Q: How does a small protein grip a site made largely of strands and loops, where polar side chains and backbone groups lie among greasy ones? Any polar group it buries needs a partner to replace water.

A: That depends on matching shape and chemistry position by position. What are the two proteins?

Q: The target is a SecDF P1 head subdomain domain-containing protein from Stenotrophomonas: MKRLISVALLLALTACGSGTPASNEALHAPHAGVQVQLRAVDAIGQGTLEWQGRPLSLREPALATSADIIDVSTNLDPANHPALAFRFRPEAAERLNKATEALVGKQVAVTVDDHVLTVATVQGPFGTNMQVSSAGASAQQIQDLARYIT

The starting design, an 88-residue minibinder, is: SEKELLEALAKLMQKEAKENQEDDVKLEVDKDSVLFRDLGKDNRGQAFARYKRTKDGEVYFGHLQADVKKTKDGKWEILTLSQVLKSD

A: Every structure and outcome I describe is computed, not measured. Each design is built on, and compared with, the best so far, called the baseline. Mutations are always in the binder.

Q: Is E22→P with S87→P likely to gain or lose affinity?

A: It is predicted to gain a great deal, and becomes the baseline. Both mutations sit in loops. P22 still touches target E101 but no longer puts a negative charge beside it, while P87 rests against target S133, which serine only grazed. Less repulsion and stiffer loops may both help, though their effects can't be separated.

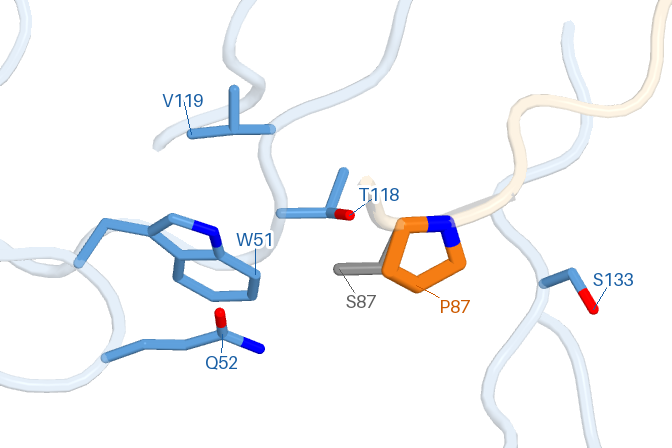
S87→P near target W51, T118, V119 and S133, with the old side chain gray, the new one orange and target residues blue. Only one of the repeated predictions is pictured each time, with dashes for its possible hydrogen bonds; only those that persist from model to model count as bonds in the text.

Q: Tighter or looser after Y60→Q, V84→Y and L85→F?

A: Much looser, by prediction. In the baseline, Y60 on strand 4 lies against target V104, G105 and Q123. On strand 5, V84 makes little contact, while L85 nestles among target F126, M130 and V132. Losing one ring and crowding in others could spoil the fit, but the variant can't be placed reliably.

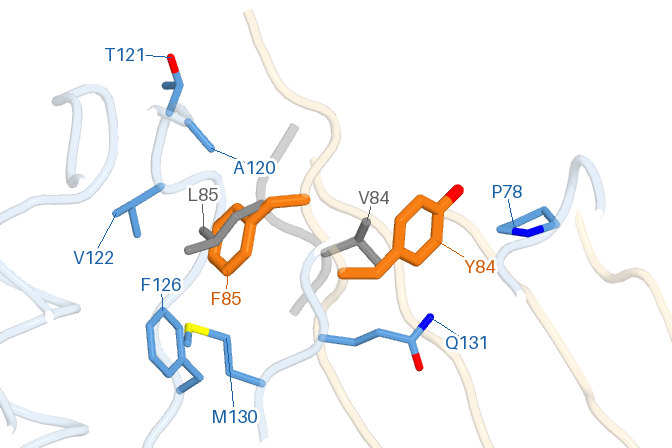
L85→F and V84→Y near target P78, A120, F126, M130 and Q131.

Q: Would K86→Y make the binder better?

A: Probably, yes: predicted binding improves, and the mutation is carried forward. Lysine in this tail position only skims target V119, A120 and S133, whereas tyrosine settles against S133. A flat ring plausibly offers a steadier surface than a flexible, charged chain.

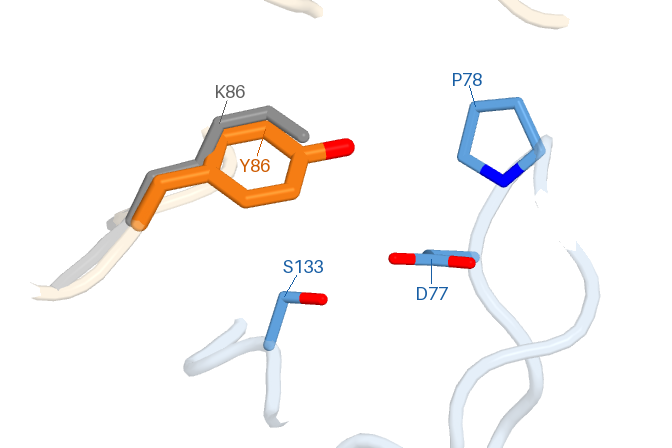
K86→Y with target D77, P78 and S133.

Q: Would you expect Q46→L with Y51→F to loosen the hold?

A: Yes, the modelled hold loosens greatly. On binder strand 3, Q46 hydrogen-bonds to target N75, and Y51 to the backbone of target G124. Neither replacement side chain can make such bonds, though without a dependable pose the cause is uncertain.

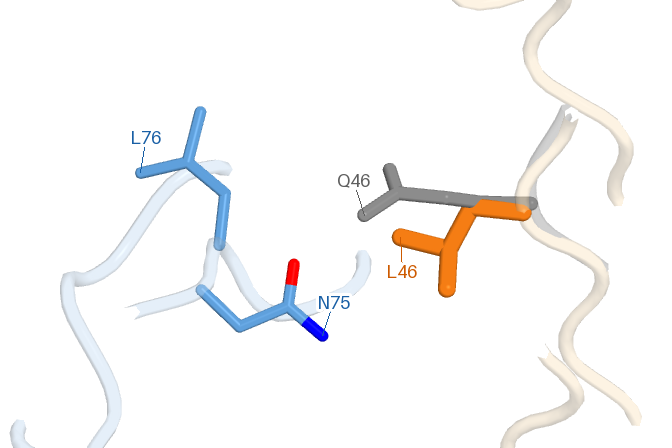
Q46→L, laid onto the earlier design's pose, beside target N75 and L76.

Q: Can F48→Y out-bind the baseline?

A: No, it is predicted to tie, so F48 stays. This strand 3 ring touches target D77 and P78, and tyrosine keeps the P78 contact. Aromatic rings sit well against proline, and the hydroxyl seems to add nothing.

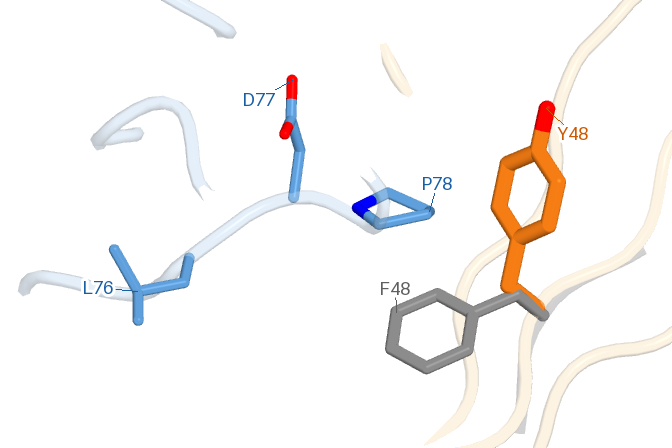
F48→Y beside target L76, D77 and P78.

Q: How does binding shift, if at all, with Y51→Q?

A: It shifts sharply downward in the prediction. Glutamine hardly reaches target Q123 and G124, the hydrogen bond to G124's backbone goes, and binder S82 loses touch with target M130. Tyrosine's bulk may support this region, so the lost bond needn't be the cause.

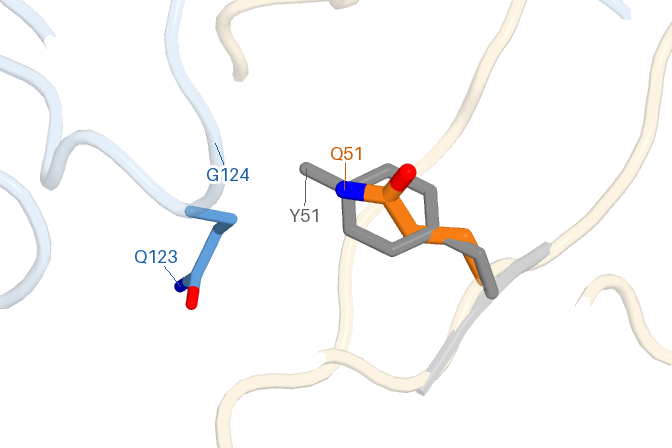
Y51→Q near target Q123 and G124, with the old binder laid onto the new pose.

Q: Are F48→K, Q83→L and D88→H together likely to gain or lose affinity?

A: They are expected to lose a lot. In the baseline, F48 meets target P78, Q83 pairs backbones with target Q131, and the terminal D88 hydrogen-bonds to target Q107, V119 and T121. The variant docks differently: K48 meets target H31 and Y148, H88 bonds to target G53, and L83 has no lasting partner. No single mutation can be blamed.

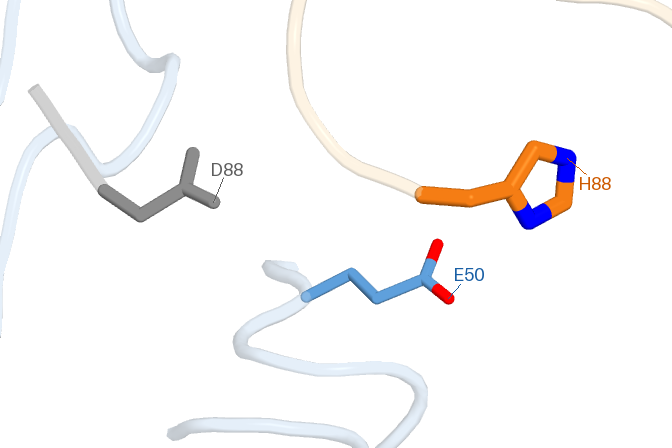
D88→H near target E50, with the old binder laid onto the new pose.

Q: Tighter or looser after P87→M and D88→L?

A: Far looser, as modelled. P87 has only glancing contact in this baseline, whereas M87 lies against target L117, V132 and S134 and pairs backbones with S133. But L88 gives up the aspartate's hydrogen bonds, and binder N20 loses its bond to target N97. The new contacts apparently don't repay those losses.

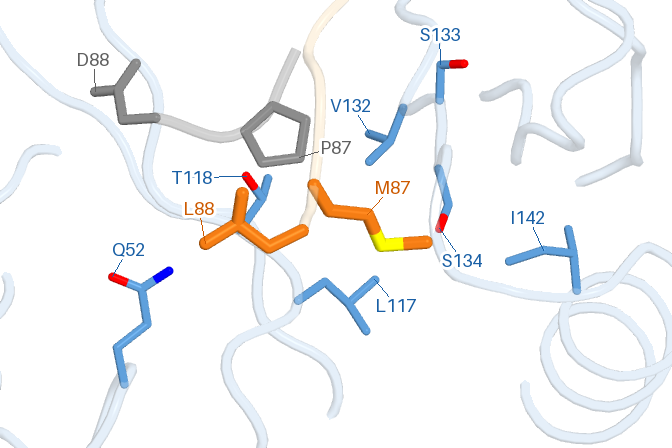
P87→M and D88→L among target Q52, L117, V132, S133 and S134.

Q: Would Q14→K, G62→I and S82→Y make the binder better?

A: Probably not; predicted binding looks unchanged, and the baseline stands. Position 14, on helix 1, has no steady partner either way. I62 reaches target Q123, and Y82 keeps target N129 while exchanging M130 for A85 and Q131. Binder Y51 and Q83 lose contacts with target G124, so gains and losses may cancel.

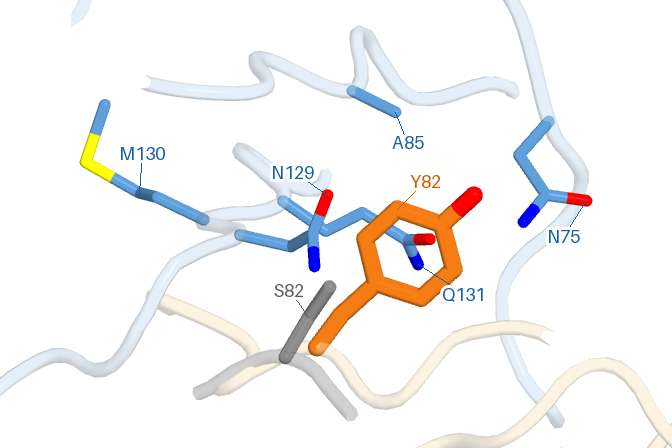
S82→Y among target N75, A85, N129, M130 and Q131.

Q: Would you expect K72→D to loosen the hold?

A: No, the computed hold is about the same, and the baseline stays. Neither residue in this loop engages the target steadily, which may be why reversing the charge matters little, although binder R44 loses a salt bridge to target E25.

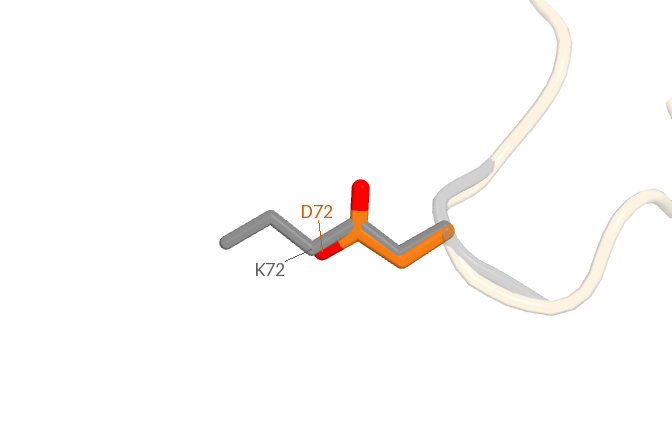
K72→D, with the old binder laid onto the new pose and no target residue close enough to draw.

Q: Can L85→K out-bind the baseline?

A: No, the prediction is a tie, and leucine stays. L85 sits among hydrophobic target side chains and pairs backbones with target Q131 and S133. With lysine, the binder adopts another pose, in which K85 merely brushes target Q141. The contacts don't explain the tie, and it doesn't show that the greasy patch accepts a charge.

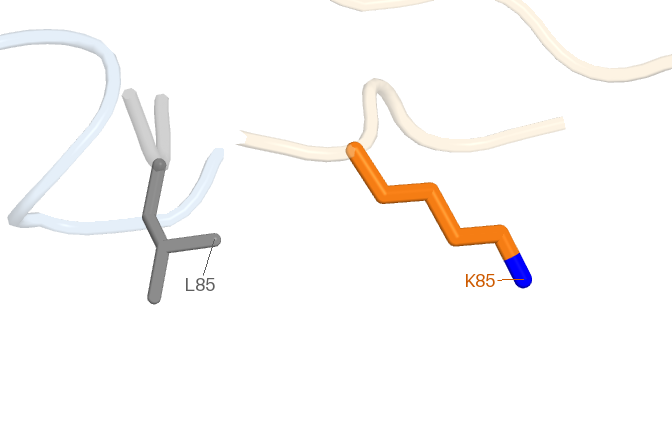
L85→K, with the old binder laid onto the new pose and no target residue near enough to show.

Q: How does binding shift with Y51→F and Y60→R?

A: Steeply downward, by prediction. The pose changes, and neither new residue finds a stable partner. Y51's bond to target G124 is gone, as is Y60's contact with target V104, G105 and Q123. Arginine may suit that uncharged surface poorly, but either mutation could be responsible.

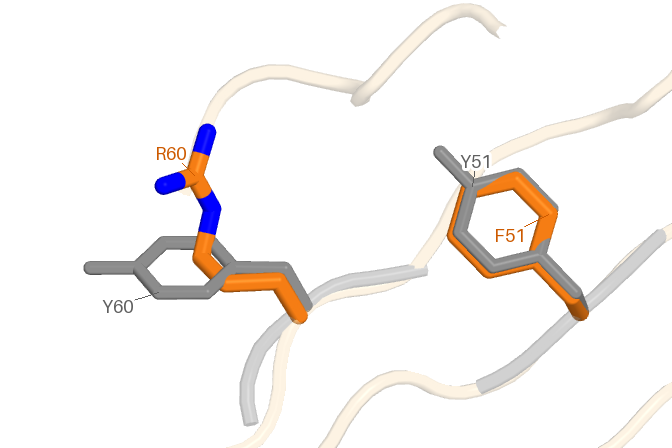
Y60→R and Y51→F, with the old binder laid onto the new pose and no target residue within drawing range.

Q: Is affinity likely to rise or fall with Q46→F, Q65→R and S82→L?

A: It is predicted to fall a long way. In the baseline, Q46 bonds to target N75, Q65 on strand 4 bridges target Q131 and the L76 backbone, and S82 touches target N129 and M130. Larger side chains may disrupt this polar patch, but no trustworthy pose emerges to confirm that.

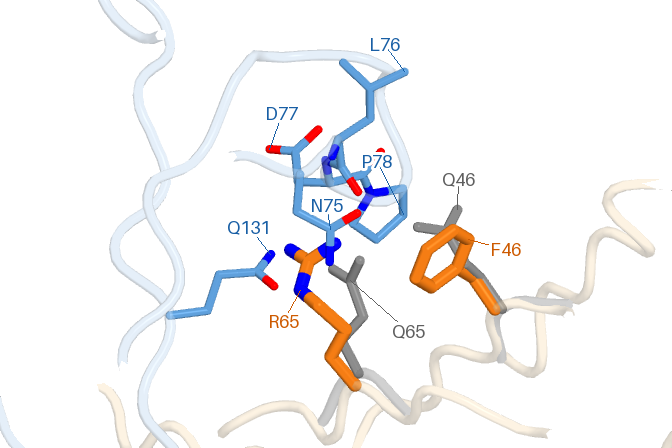
Q65→R and Q46→F, laid onto the earlier design's pose, near target N75, L76, D77, P78 and Q131.

Q: Tighter or looser after Q46→H and H63→P?

A: Much looser, the prediction says. H46 loses glutamine's bond to target N75, and binder contacts with target N97, E25 and M130 also go. H63 has no steady partner, and P63 scarcely meets target Q123. Proline lacks a backbone NH and could distort the binder's sheet, though its share of the loss is unknown.

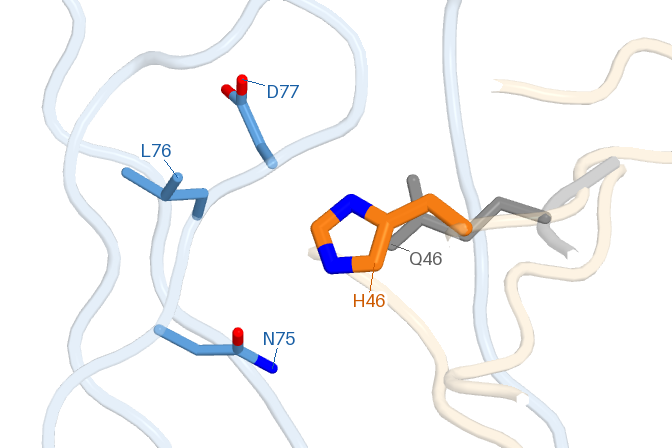
Q46→H beside target N75, L76 and D77.

Q: Would Q83→N make the binder better?

A: Probably not; it looks worse in the model. Q83, on strand 5, lies against target G124 and F126 and pairs backbones with target Q131. Asparagine keeps F126 and bonds to the target's P125 backbone, but the Q131 pairing goes, and binder S82 leaves target N129 and M130. The shorter side chain may pull the strand out of position.

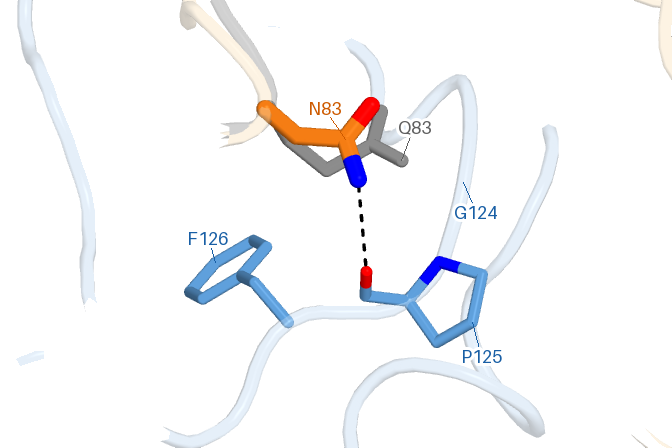
Q83→N beside target G124, P125 and F126.

Q: Would you expect Q83→S to loosen the hold?

A: Yes, it is predicted to loosen greatly. Serine retains the contact with target F126 and the pairing with Q131 but loses G124, and binder S82 loses target M130. Backbone pairing alone therefore seems insufficient. Both shorter residues fare worse, suggesting that glutamine's reach matters.

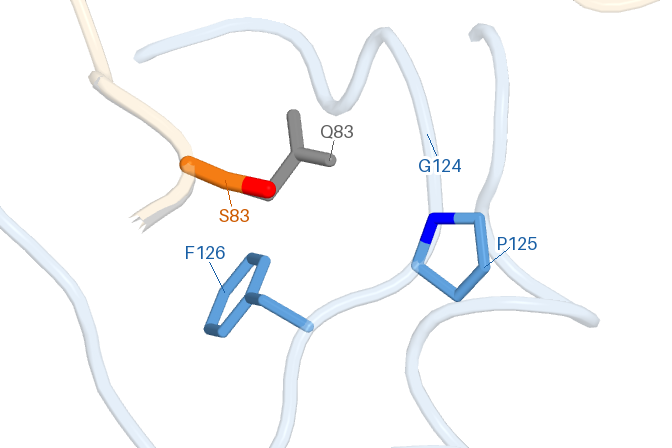
Q83→S beside target G124, P125 and F126.

Q: Can Q14→K, G62→I and K72→D together out-bind the baseline?

A: Yes, they are predicted to, and all three are carried forward. Positions 14 and 72 still have no steady target contact. On strand 4, I62 covers target Q123 and G124, where glycine offered almost nothing. Binder F61's backbone now bonds to target Q123, and binder Q83 bonds to the backbone of target G124 and P125, although binder Y51 loses its G124 bond.

Isoleucine filling a gap is a plausible reason, but it never appears alone, and the earlier design combining it with Q14→K and S82→Y only ties.

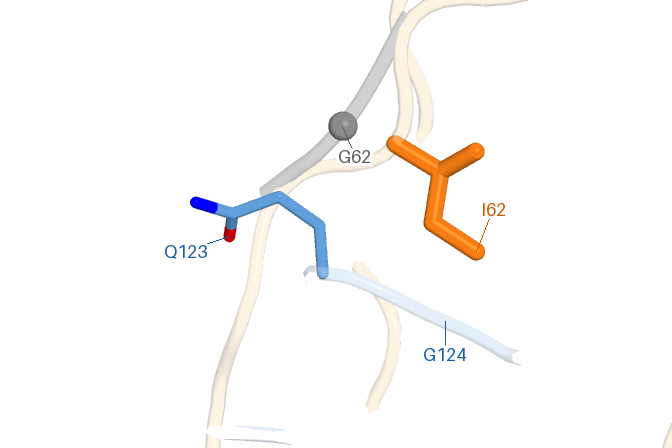
G62→I beside target Q123 and G124.

Q: How does binding shift with Q21→W, L85→F and D88→T?

A: Predicted binding shifts far downward. W21, in a loop, touches target P125 as glutamine did. F85 keeps its backbone pairing but trades target V132 for A120, and T88 loses the hydrogen bonds to target T121. Binder F61, I62 and Q83 also lose contacts with target Q123, G124 and F126, respectively. The larger ring at 85 might displace that loop, but the other mutations could contribute.

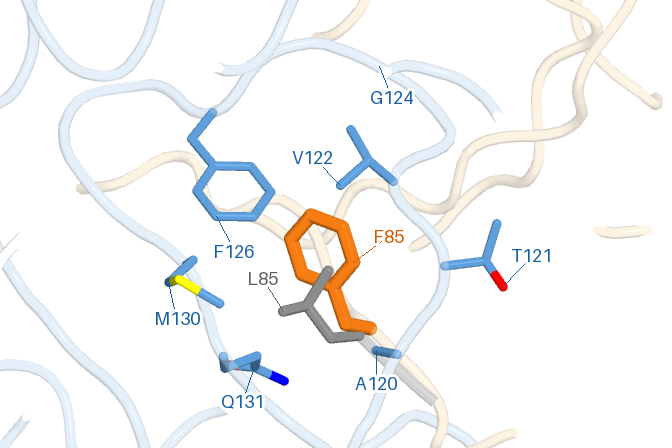
L85→F among target A120, T121, F126, M130 and Q131.

Q: Is D88→V likely to gain or lose affinity?

A: Likely neither; predicted affinity holds, and D88 stays. Valine gives up the bonds to target Q107 and T121 but keeps the backbone pairing with V119 and lies against target W51, V119 and A120. Hydrophobic contact seems to substitute for polar bonds while the tail stays in place.

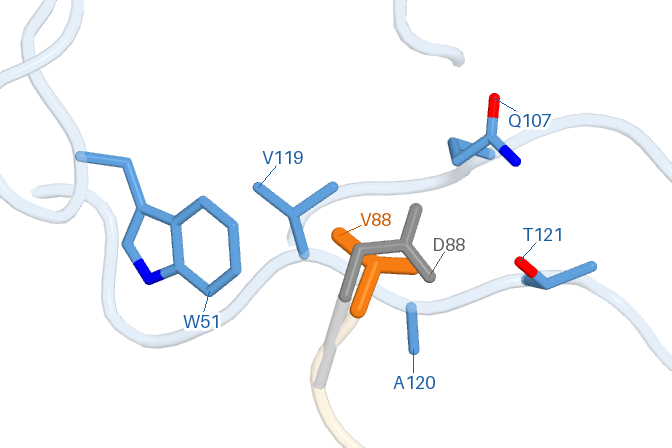
D88→V among target W51, Q107, V119, A120 and T121.

Q: Which design is best overall?

A: The one carrying Q14→K, E22→P, G62→I, K72→D, K86→Y and S87→P. It is predicted to bind far better than the start, with a confidently modelled interface.

Its sequence is: SEKELLEALAKLMKKEAKENQPDDVKLEVDKDSVLFRDLGKDNRGQAFARYKRTKDGEVYFIHLQADVKKTDDGKWEILTLSQVLYPD

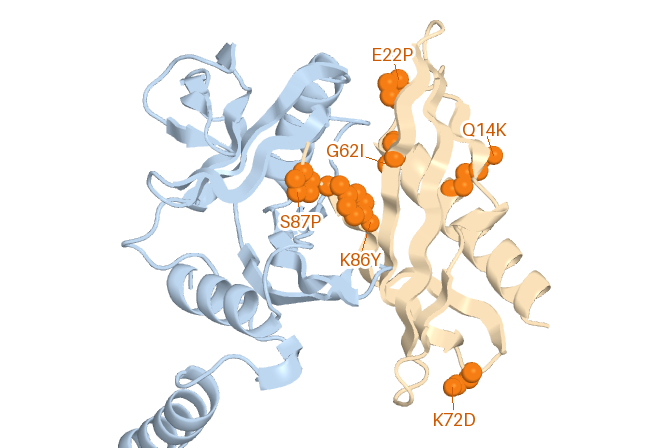
The whole final complex, with the target pale blue, the binder pale orange and side chains that differ from the start as orange spheres.

Q: What does this target want from a binder?

A: The predictions favor a strand that pairs backbones with target N129, Q131 and S133, with a long polar glutamine at binder position 83 and leucine at 85 facing target F126, M130 and V132. In the binder's tail, they favor tyrosine at 86 and a residue at 88 that keeps the pairing with target V119, whether aspartate or valine.

Around that strand, they favor tyrosine at binder position 51 and accept either phenylalanine or tyrosine at 48, against target P78. Less certainly, because the evidence comes from combined mutations, they favor hydrogen-bonding glutamines at 46 and 65, tyrosine at 60, isoleucine at 62 and prolines at 22 and 87.

They argue most directly against shortening binder Q83 or replacing Y51 with glutamine. Phenylalanine at 85, proline at 63 and a negative charge beside target E101 are also suspect, though none is assessed alone.